Mutating a minibinder against a clostridial core-binding domain protein

The target is a core-binding (CB) domain-containing protein from Clostridia.

Target sequence: MAQKTNYTKNGNEYYRVTATIGRDSEGKLIRKEFYGKGKKEAEAKRDEYLNGIKNGLNIDFKDVILGELMRTWLFEVVKVSRKPSTFARYEGLYRNYIKDSELYGLKISLIKSIQIQRYYNKLYQEGKSSKTIKTLNKFLKTFFNYAVD

Starting binder sequence: GKLLRILMKRQARDIYEFYVEQVNPAFQREQERILDLADRDFDAFIRAYARFADDVERNPARYLRMKDGEPSPANLELIAIMQRSADQFLQFL

The two are predicted to dock like this:
Amino acid sequence: MAQKTNYTKNGNEYYRVTATIGRDSEGKLIRKEFYGKGKKEAEAKRDEYLNGIKNGLNIDFKDVILGELMRTWLFEVVKVSRKPSTFARYEGLYRNYIKDSELYGLKISLIKSIQIQRYYNKLYQEGKSSKTIKTLNKFLKTFFNYAVD
Amino acid sequence: GKLLRILMKRQARDIYEFYVEQVNPAFQREQERILDLADRDFDAFIRAYARFADDVERNPARYLRMKDGEPSPANLELIAIMQRSADQFLQFL
Repeated sequence: MAQKTNYTKNGNEYYRVTATIGRDSEGKLIRKEFYGKGKKEAEAKRDEYLNGIKNGLNIDFKDVILGELMRTWLFEVVKVSRKPSTFARYEGLYRNYIKDSELYGLKISLIKSIQIQRYYNKLYQEGKSSKTIKTLNKFLKTFFNYAVD
Repeated sequence: GKLLRILMKRQARDIYEFYVEQVNPAFQREQERILDLADRDFDAFIRAYARFADDVERNPARYLRMKDGEPSPANLELIAIMQRSADQFLQFL
């Protein structure tokens, strides 16, 4: 007989399922929890999470794109190693100029300086100041120096 | 570079995380040892992971939870993904 809910928080009834994601130092399984209004919804969330991980296992490192690599740099390197104000500034530049730009999808292994210069020219034509473009260029050079090194 | 090293280490961890119910304590110990190498000597990490992937393929019973002495479809997926990842990592030595 299927149980409709098995978890209560703040007066609301939920269905909870888990996925195993590792083991602790003693070998005990570590689990991630997923919640839905019923079993089907909770399992769909769990399955989506696991399928997302599985799909990521097929990534070819030659196909790594600037936007995803820069996100990794920001959250795995800058956020944990630099002052919070530095992270906030860099995250702002990423969100404002990289995340939704034509640069986002460029393959790191194939990027040419002319592609970057074309983007700067586009920003200039859109009314961005030379100071803004110089700031963005310094940010990109910082990223590329780290990524290539 | 440094970011690709982070991504390769993450790939190795994500493979283990996804297949954790398919592997035994010997796999877990080797996985942890190899990930620790990534923080100290990344070339050693690559070589160790490649040897580990090969050892899992040649000696699956040593590392994998198998029924009736035969690799399951999930075991075979894991073997293939580790081999593919090892081949990619070796390109960066």

All structures and outcomes here are computed predictions, and none has been measured in an experiment.

Q: The starting binder is our first template, the design to beat. Its I15 and Y16 (helix 1) and Q91 (helix 4) graze target L57, R23 and K62, respectively. Would I to L at position 15, Y to I at 16 and Q to M at 91 make a stronger or weaker candidate?

A: Neither; it is predicted to be equivalent, so the template stays. Binder L15 and M91 settle against target L57 and K62, but I16 makes no lasting contact and binder E21 loses target T20. Gains and losses may cancel.

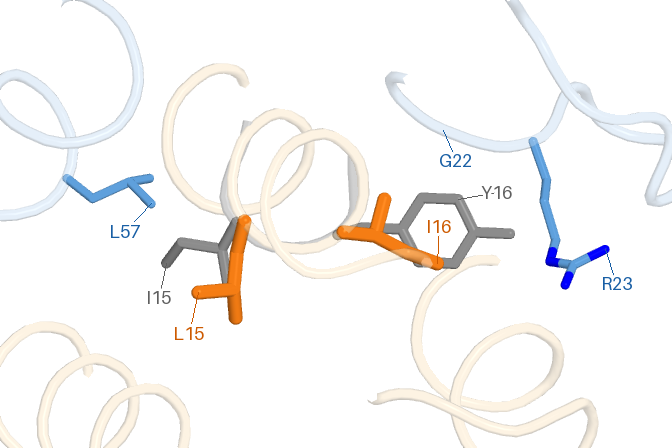
I to L at 15 and Y to I at 16 near target R23 and L57, with old side chains gray, new ones orange and target residues blue. Throughout, dashed lines are the polar contacts of just the one model drawn; a bond that most other predictions lack is treated as absent in the text.

Q: In helix 4, binder R84 hydrogen-bonds to the backbone of target N58, and Q88 rests on target F61. How do R to N at position 84 and Q to S at 88 affect the binder?

A: This variant probably outperforms the template, and replaces it. N84 only brushes target N58, but S88 hydrogen-bonds to the backbone of target F61. Shorter side chains may let the helix sit closer.

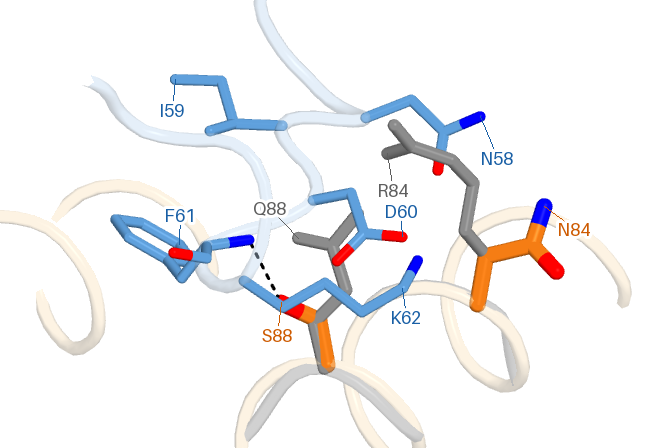
R to N at 84 and Q to S at 88 near target N58 and F61, with the old binder laid onto the new pose.

Q: In helix 1, binder Q11 hydrogen-bonds to the target backbone at L57 and I59, and V20 touches target R23. Do Q to N at position 11 and V to A at 20 weaken or strengthen the grip?

A: They are predicted to strengthen it, and both are kept. N11 retains the bond to target L57, A20 still meets target R23, and binder F18 gains target I21. The shorter amide may fit better, though either mutation could be responsible.

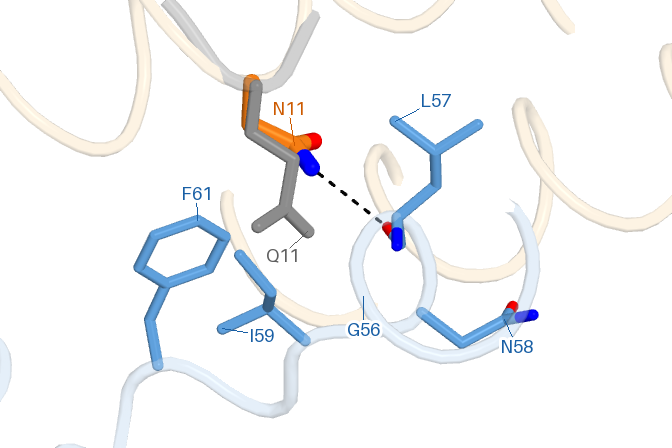
Q to N at 11, with target L57, I59 and F61.

Q: Binder N11 bonds to the backbone of target L57, a residue that I81 in helix 4 also touches. What do N to Y at position 11 and I to F at 81 do to complex formation?

A: It is predicted to be strongly disfavoured, and the template stays. No reliable pose emerges to inspect, but two aromatic rings may overcrowd the space around target L57.

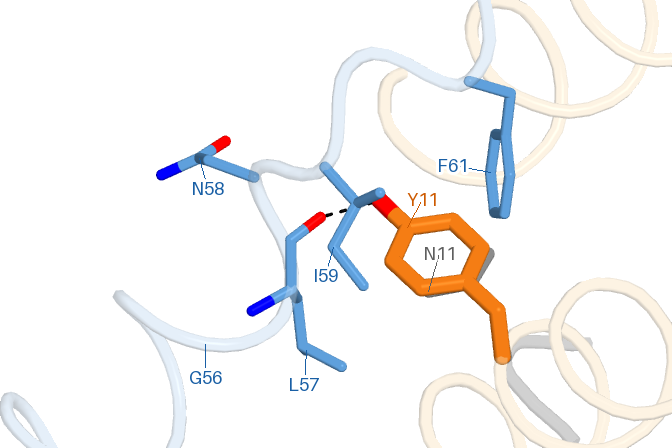
N to Y at 11, with target L57, I59 and F61.

Q: Binder F18, further along helix 1 from N11, nestles among target I21, L50, I53, K54 and L57. Would a variant with N to Q at position 11 and F to Y at 18 bind better or worse?

A: Worse than the template, by prediction, so it is dropped. Q11 regains its bond to target I59, but Y18 loses target I21. A hydroxyl may suit this largely nonpolar patch poorly, and the extra hydrogen bond does not rescue the variant.

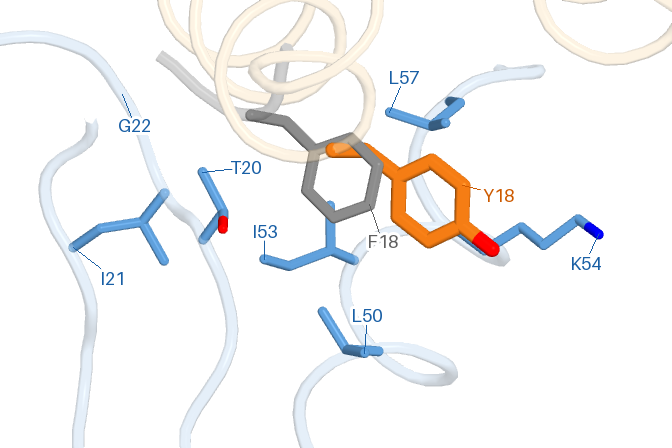
F to Y at 18, with target I21, L50, I53 and L57.

Q: Binder N84 skims target N58 and I59, while S88 bonds to the backbone of target F61. Would N to E at position 84 and S to I at 88 make a stronger or weaker candidate?

A: Far weaker, the prediction suggests, and neither is kept. The binder cannot be placed with confidence. Isoleucine lacks serine's hydrogen-bonding hydroxyl, and glutamate may be repelled by target D60.

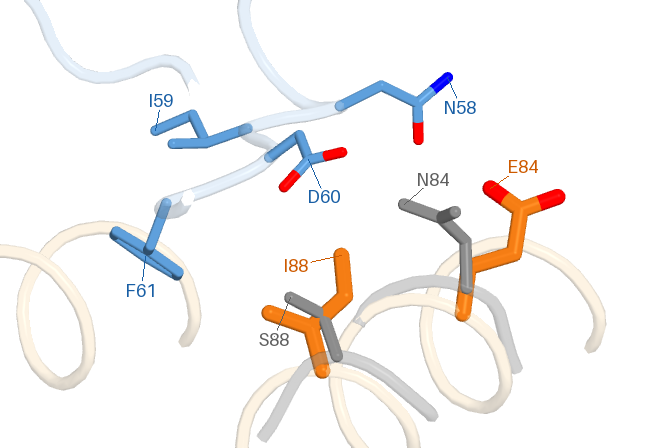
N to E at 84 and S to I at 88, with target N58, D60 and F61.

Q: Binder M8 in helix 1 lies against target F61, and Q91 grazes target D60 and K62. How do M to H at position 8 and Q to R at 91 compare with the template?

A: The variant probably underperforms it and is set aside. H8 still touches target F61. R91 forms a salt bridge with target D60 but approaches the target's positive K62, and binder F92 loses target F61 and K62. Repulsion and lost packing may outweigh the bridge.

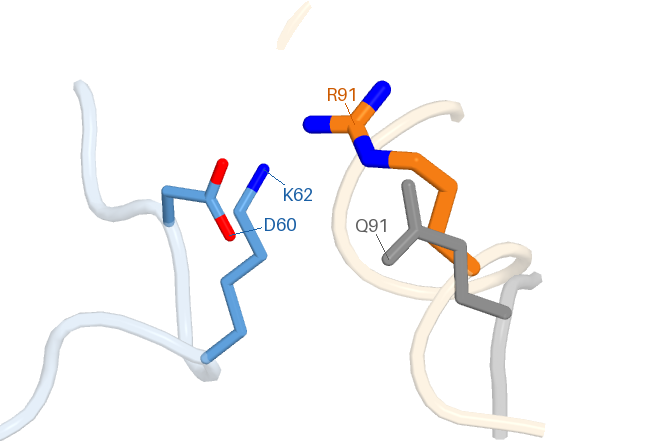
Q to R at 91, with target D60 and K62.

Q: Binder R10 forms a salt bridge with target E76, F18 occupies the nonpolar patch, and S85 brushes target L57. What happens to complex formation with R to Y at position 10, F to H at 18 and S to T at 85?

A: It is predicted to be heavily disfavoured, so the template stands. With no dependable pose, the lost charge at 10 and the more polar ring at 18 are only plausible causes.

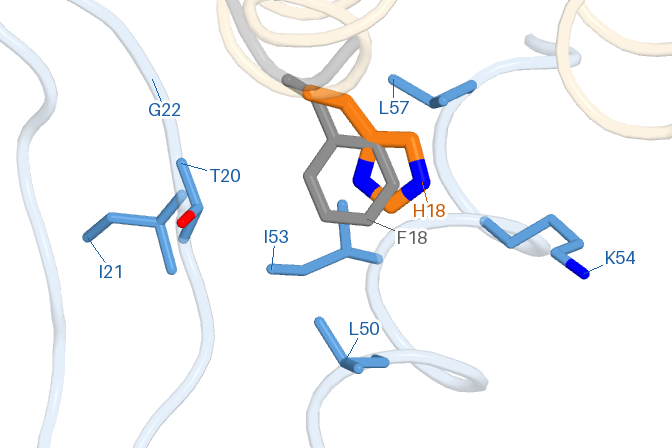
F to H at 18, with target I21, L50, I53 and L57.

Q: Binder K2, at the start of helix 1, lightly touches target Y146 and D149, and F89 in helix 4 leans on target F61. Would the variant with K to Y at position 2 and F to M at 89 bind the target better or worse than the template?

A: Better, as modelled, and this becomes the template. Y2 lies against target Y146 and makes a backbone hydrogen bond with target D149, M89 keeps target F61, and binder L3 gains target F143. Fuller packing at the helix tip may help, though neither mutation is tested alone.

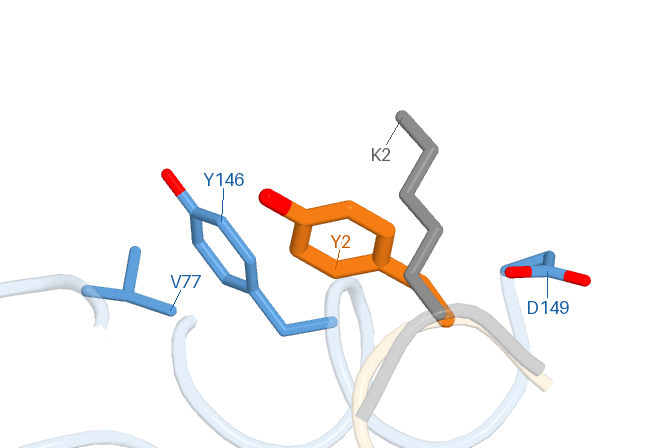
K to Y at 2, with target Y146 and D149.

Q: Binder D14 in helix 1 scarcely reaches target L57, and Q31 in helix 2 has no lasting target contact. Would D to F at position 14 and Q to M at 31 make a stronger or weaker candidate?

A: Neither; it is predicted to be equivalent, and the template is unchanged. F14 only grazes target L57 and M31 stays out of contact, so the added nonpolar surface appears to go unused.

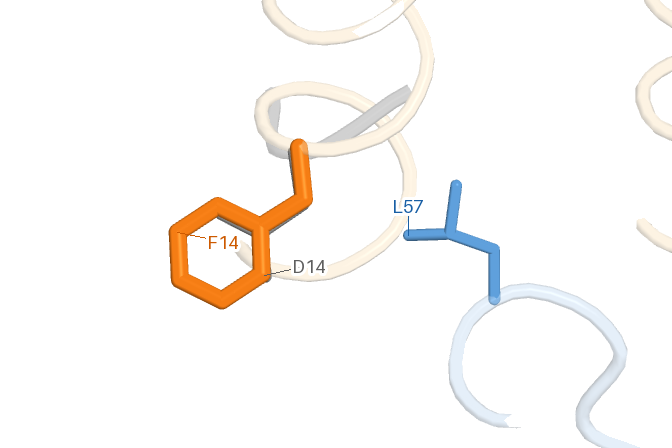
D to F at 14, with target L57.

Q: Binder I6 in helix 1 touches target E76. How does I to W at position 6, together with D to F at 14 and Q to M at 31, affect the binder?

A: This variant probably outperforms the template, and all three mutations carry forward. W6 spans target T72, E76 and V77, and F14 now rests on target L57. Because the other two mutations are neutral by themselves, the broad tryptophan ring likely makes the difference, perhaps with their help.

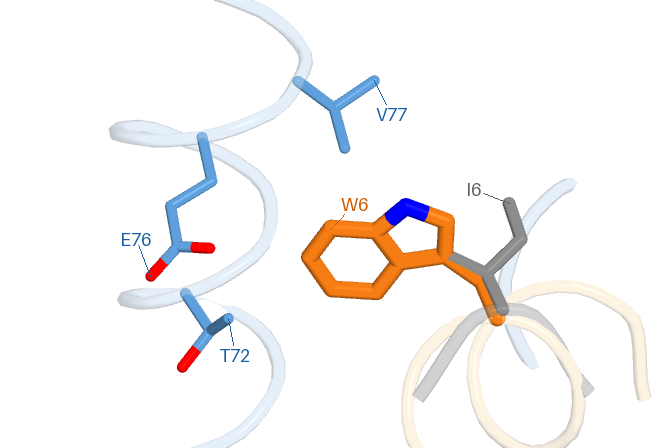
I to W at 6, with target T72, E76 and V77.

Q: Binder Y2 sits against target Y146, and E77 in helix 4 forms a salt bridge with target K54. Do Y to S at position 2 and E to L at 77 weaken or strengthen the grip?

A: They are predicted to weaken it greatly and are discarded. S2 bonds to the backbone of target Y146 and L77 finds target I21 and Y49, but the bridge is gone and binder F18 loses target I53 and K54. Losing the ring, the charge or both may be responsible.

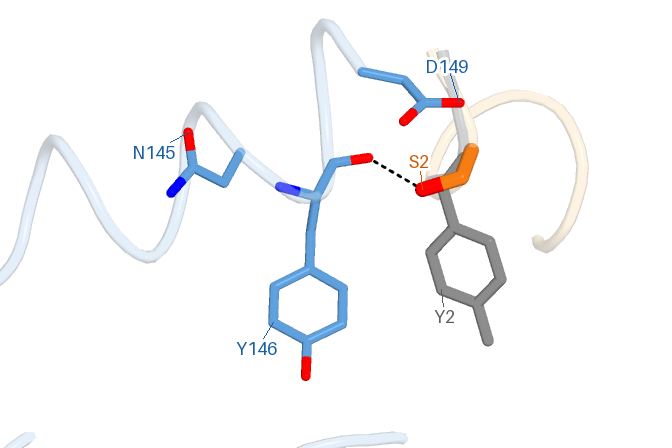
Y to S at 2 near target Y146, with the old binder laid onto the new pose.

Q: Binder Y2, N11 and F18 engage target Y146, the target L57 backbone and the nonpolar patch, respectively. Would a variant carrying Y to R at position 2, N to Q at 11 and F to Y at 18 bind the target better or worse than the template?

A: Much worse, by prediction, so the template holds. R2 still contacts target Y146 and Q11 bonds to the target backbone at G56 and I59, but Y18 loses target I21 and L50. This again hints that the patch tolerates a hydroxyl poorly.

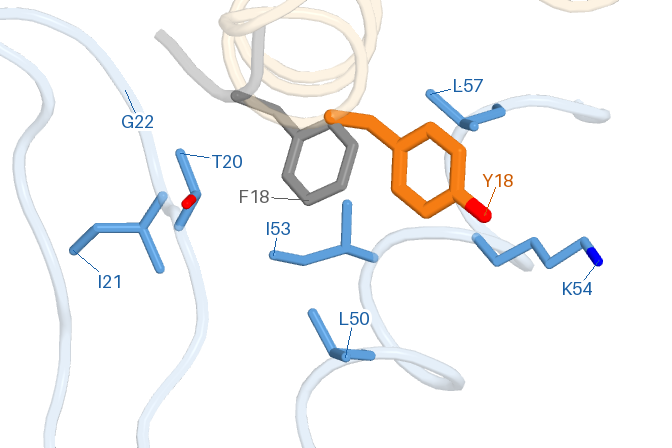
F to Y at 18, with target I21, L50, K54 and L57.

Q: Binder L4 in helix 1 contacts target V64 and I108, while F18 fills its patch. What do L to Q at position 4 and F to H at 18 mean for complex formation?

A: It is predicted to be strongly disfavoured, and neither is adopted. The pose is too uncertain to interpret, but both mutations bring polar groups to greasy contacts, a likely cost.

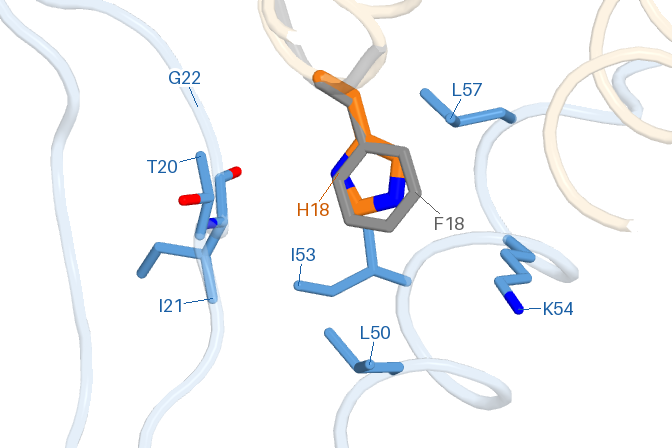
F to H at 18 near target I21, L50 and L57, with the variant laid onto the template's pose.

Q: Binder Y2, L4 and M8 cover target Y146, V64, I108 and F61 between them. Would Y to R at position 2, L to H at 4 and M to Q at 8 make a stronger or weaker candidate?

A: Weaker, the prediction suggests, so the template remains. R2 loses target Y146 and H4 loses target V64, although Q8 keeps target F61. Thinner nonpolar packing may explain the decline.

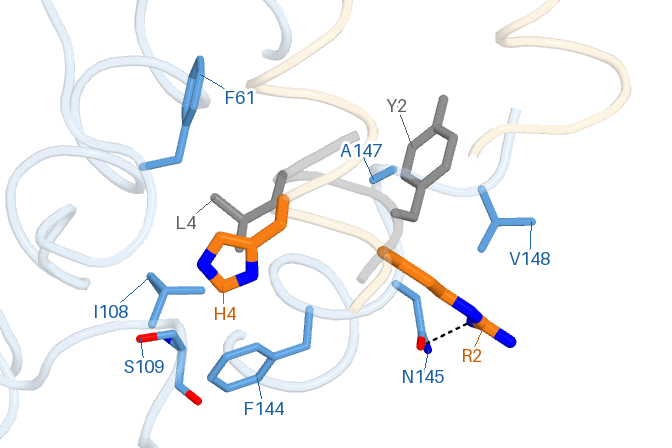
Y to R at 2 and L to H at 4, with target I108, N145, A147 and V148.

Q: In helix 4, binder I81 rests on target L57 and N58, and M89 on target F61. How do I to Q at position 81 and M to W at 89 affect the binder?

A: The variant probably underperforms the template by a wide margin and is dropped. No trustworthy pose shows why. Glutamine may be too polar beside target L57, or tryptophan too bulky beside target F61.

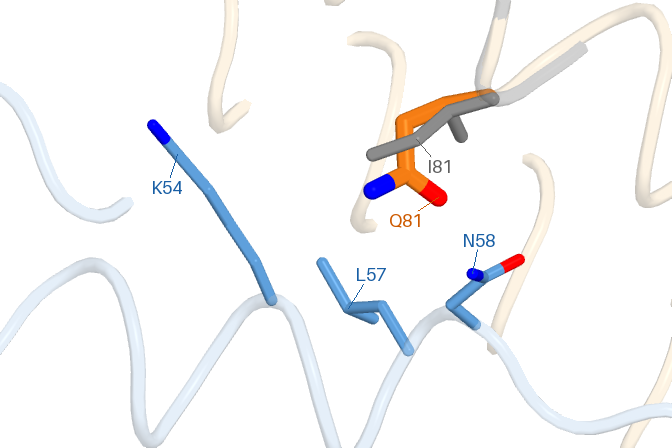
I to Q at 81, with target K54, L57 and N58.

The best design overall is the variant that introduces W6, F14 and M31, and it is predicted to be far better than the starting binder.

Final sequence: GYLLRWLMKRNARFIYEFYAEQVNPAFQREMERILDLADRDFDAFIRAYARFADDVERNPARYLRMKDGEPSPANLELIAIMQNSADSMLQFL

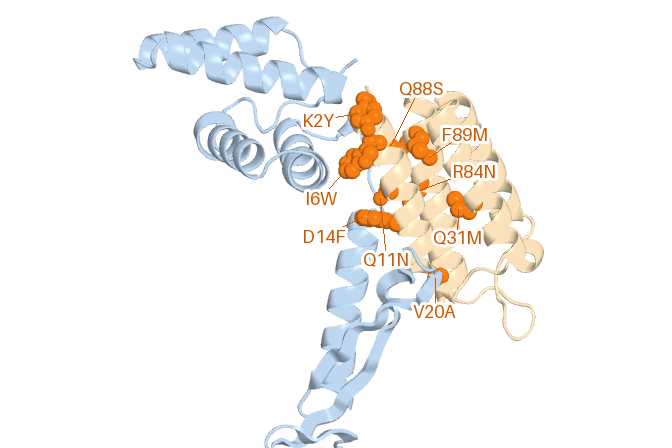
The final complex, with the target pale blue, the binder pale orange and side chains that differ from the start as orange spheres.

The predictions favor a binder whose helices 1 and 4 cover the target's nonpolar surface. On helix 1, that means tyrosine at 2 and leucine at 3 around target Y146, leucines at 4 and 7 by target V64, tryptophan at 6 across target T72, E76 and V77, and phenylalanine at 18 in the patch around target L50. Binder M8, M89 and F92 surround target F61, while binder F14, I15 and I81 meet target L57.

They also favor short polar side chains, asparagine at 11 and serine at 88, that bond to the target backbone, along with salt bridges from binder R10 to target E76 and from binder E77 to target K54. Since the mutations come in groups, the warnings are tentative: avoid polar substitutions at 4, 8, 18 and 81, extra bulk at 11, 88 and 89, a positive charge beside target K62, and the loss of either bridge or of the ring at 2.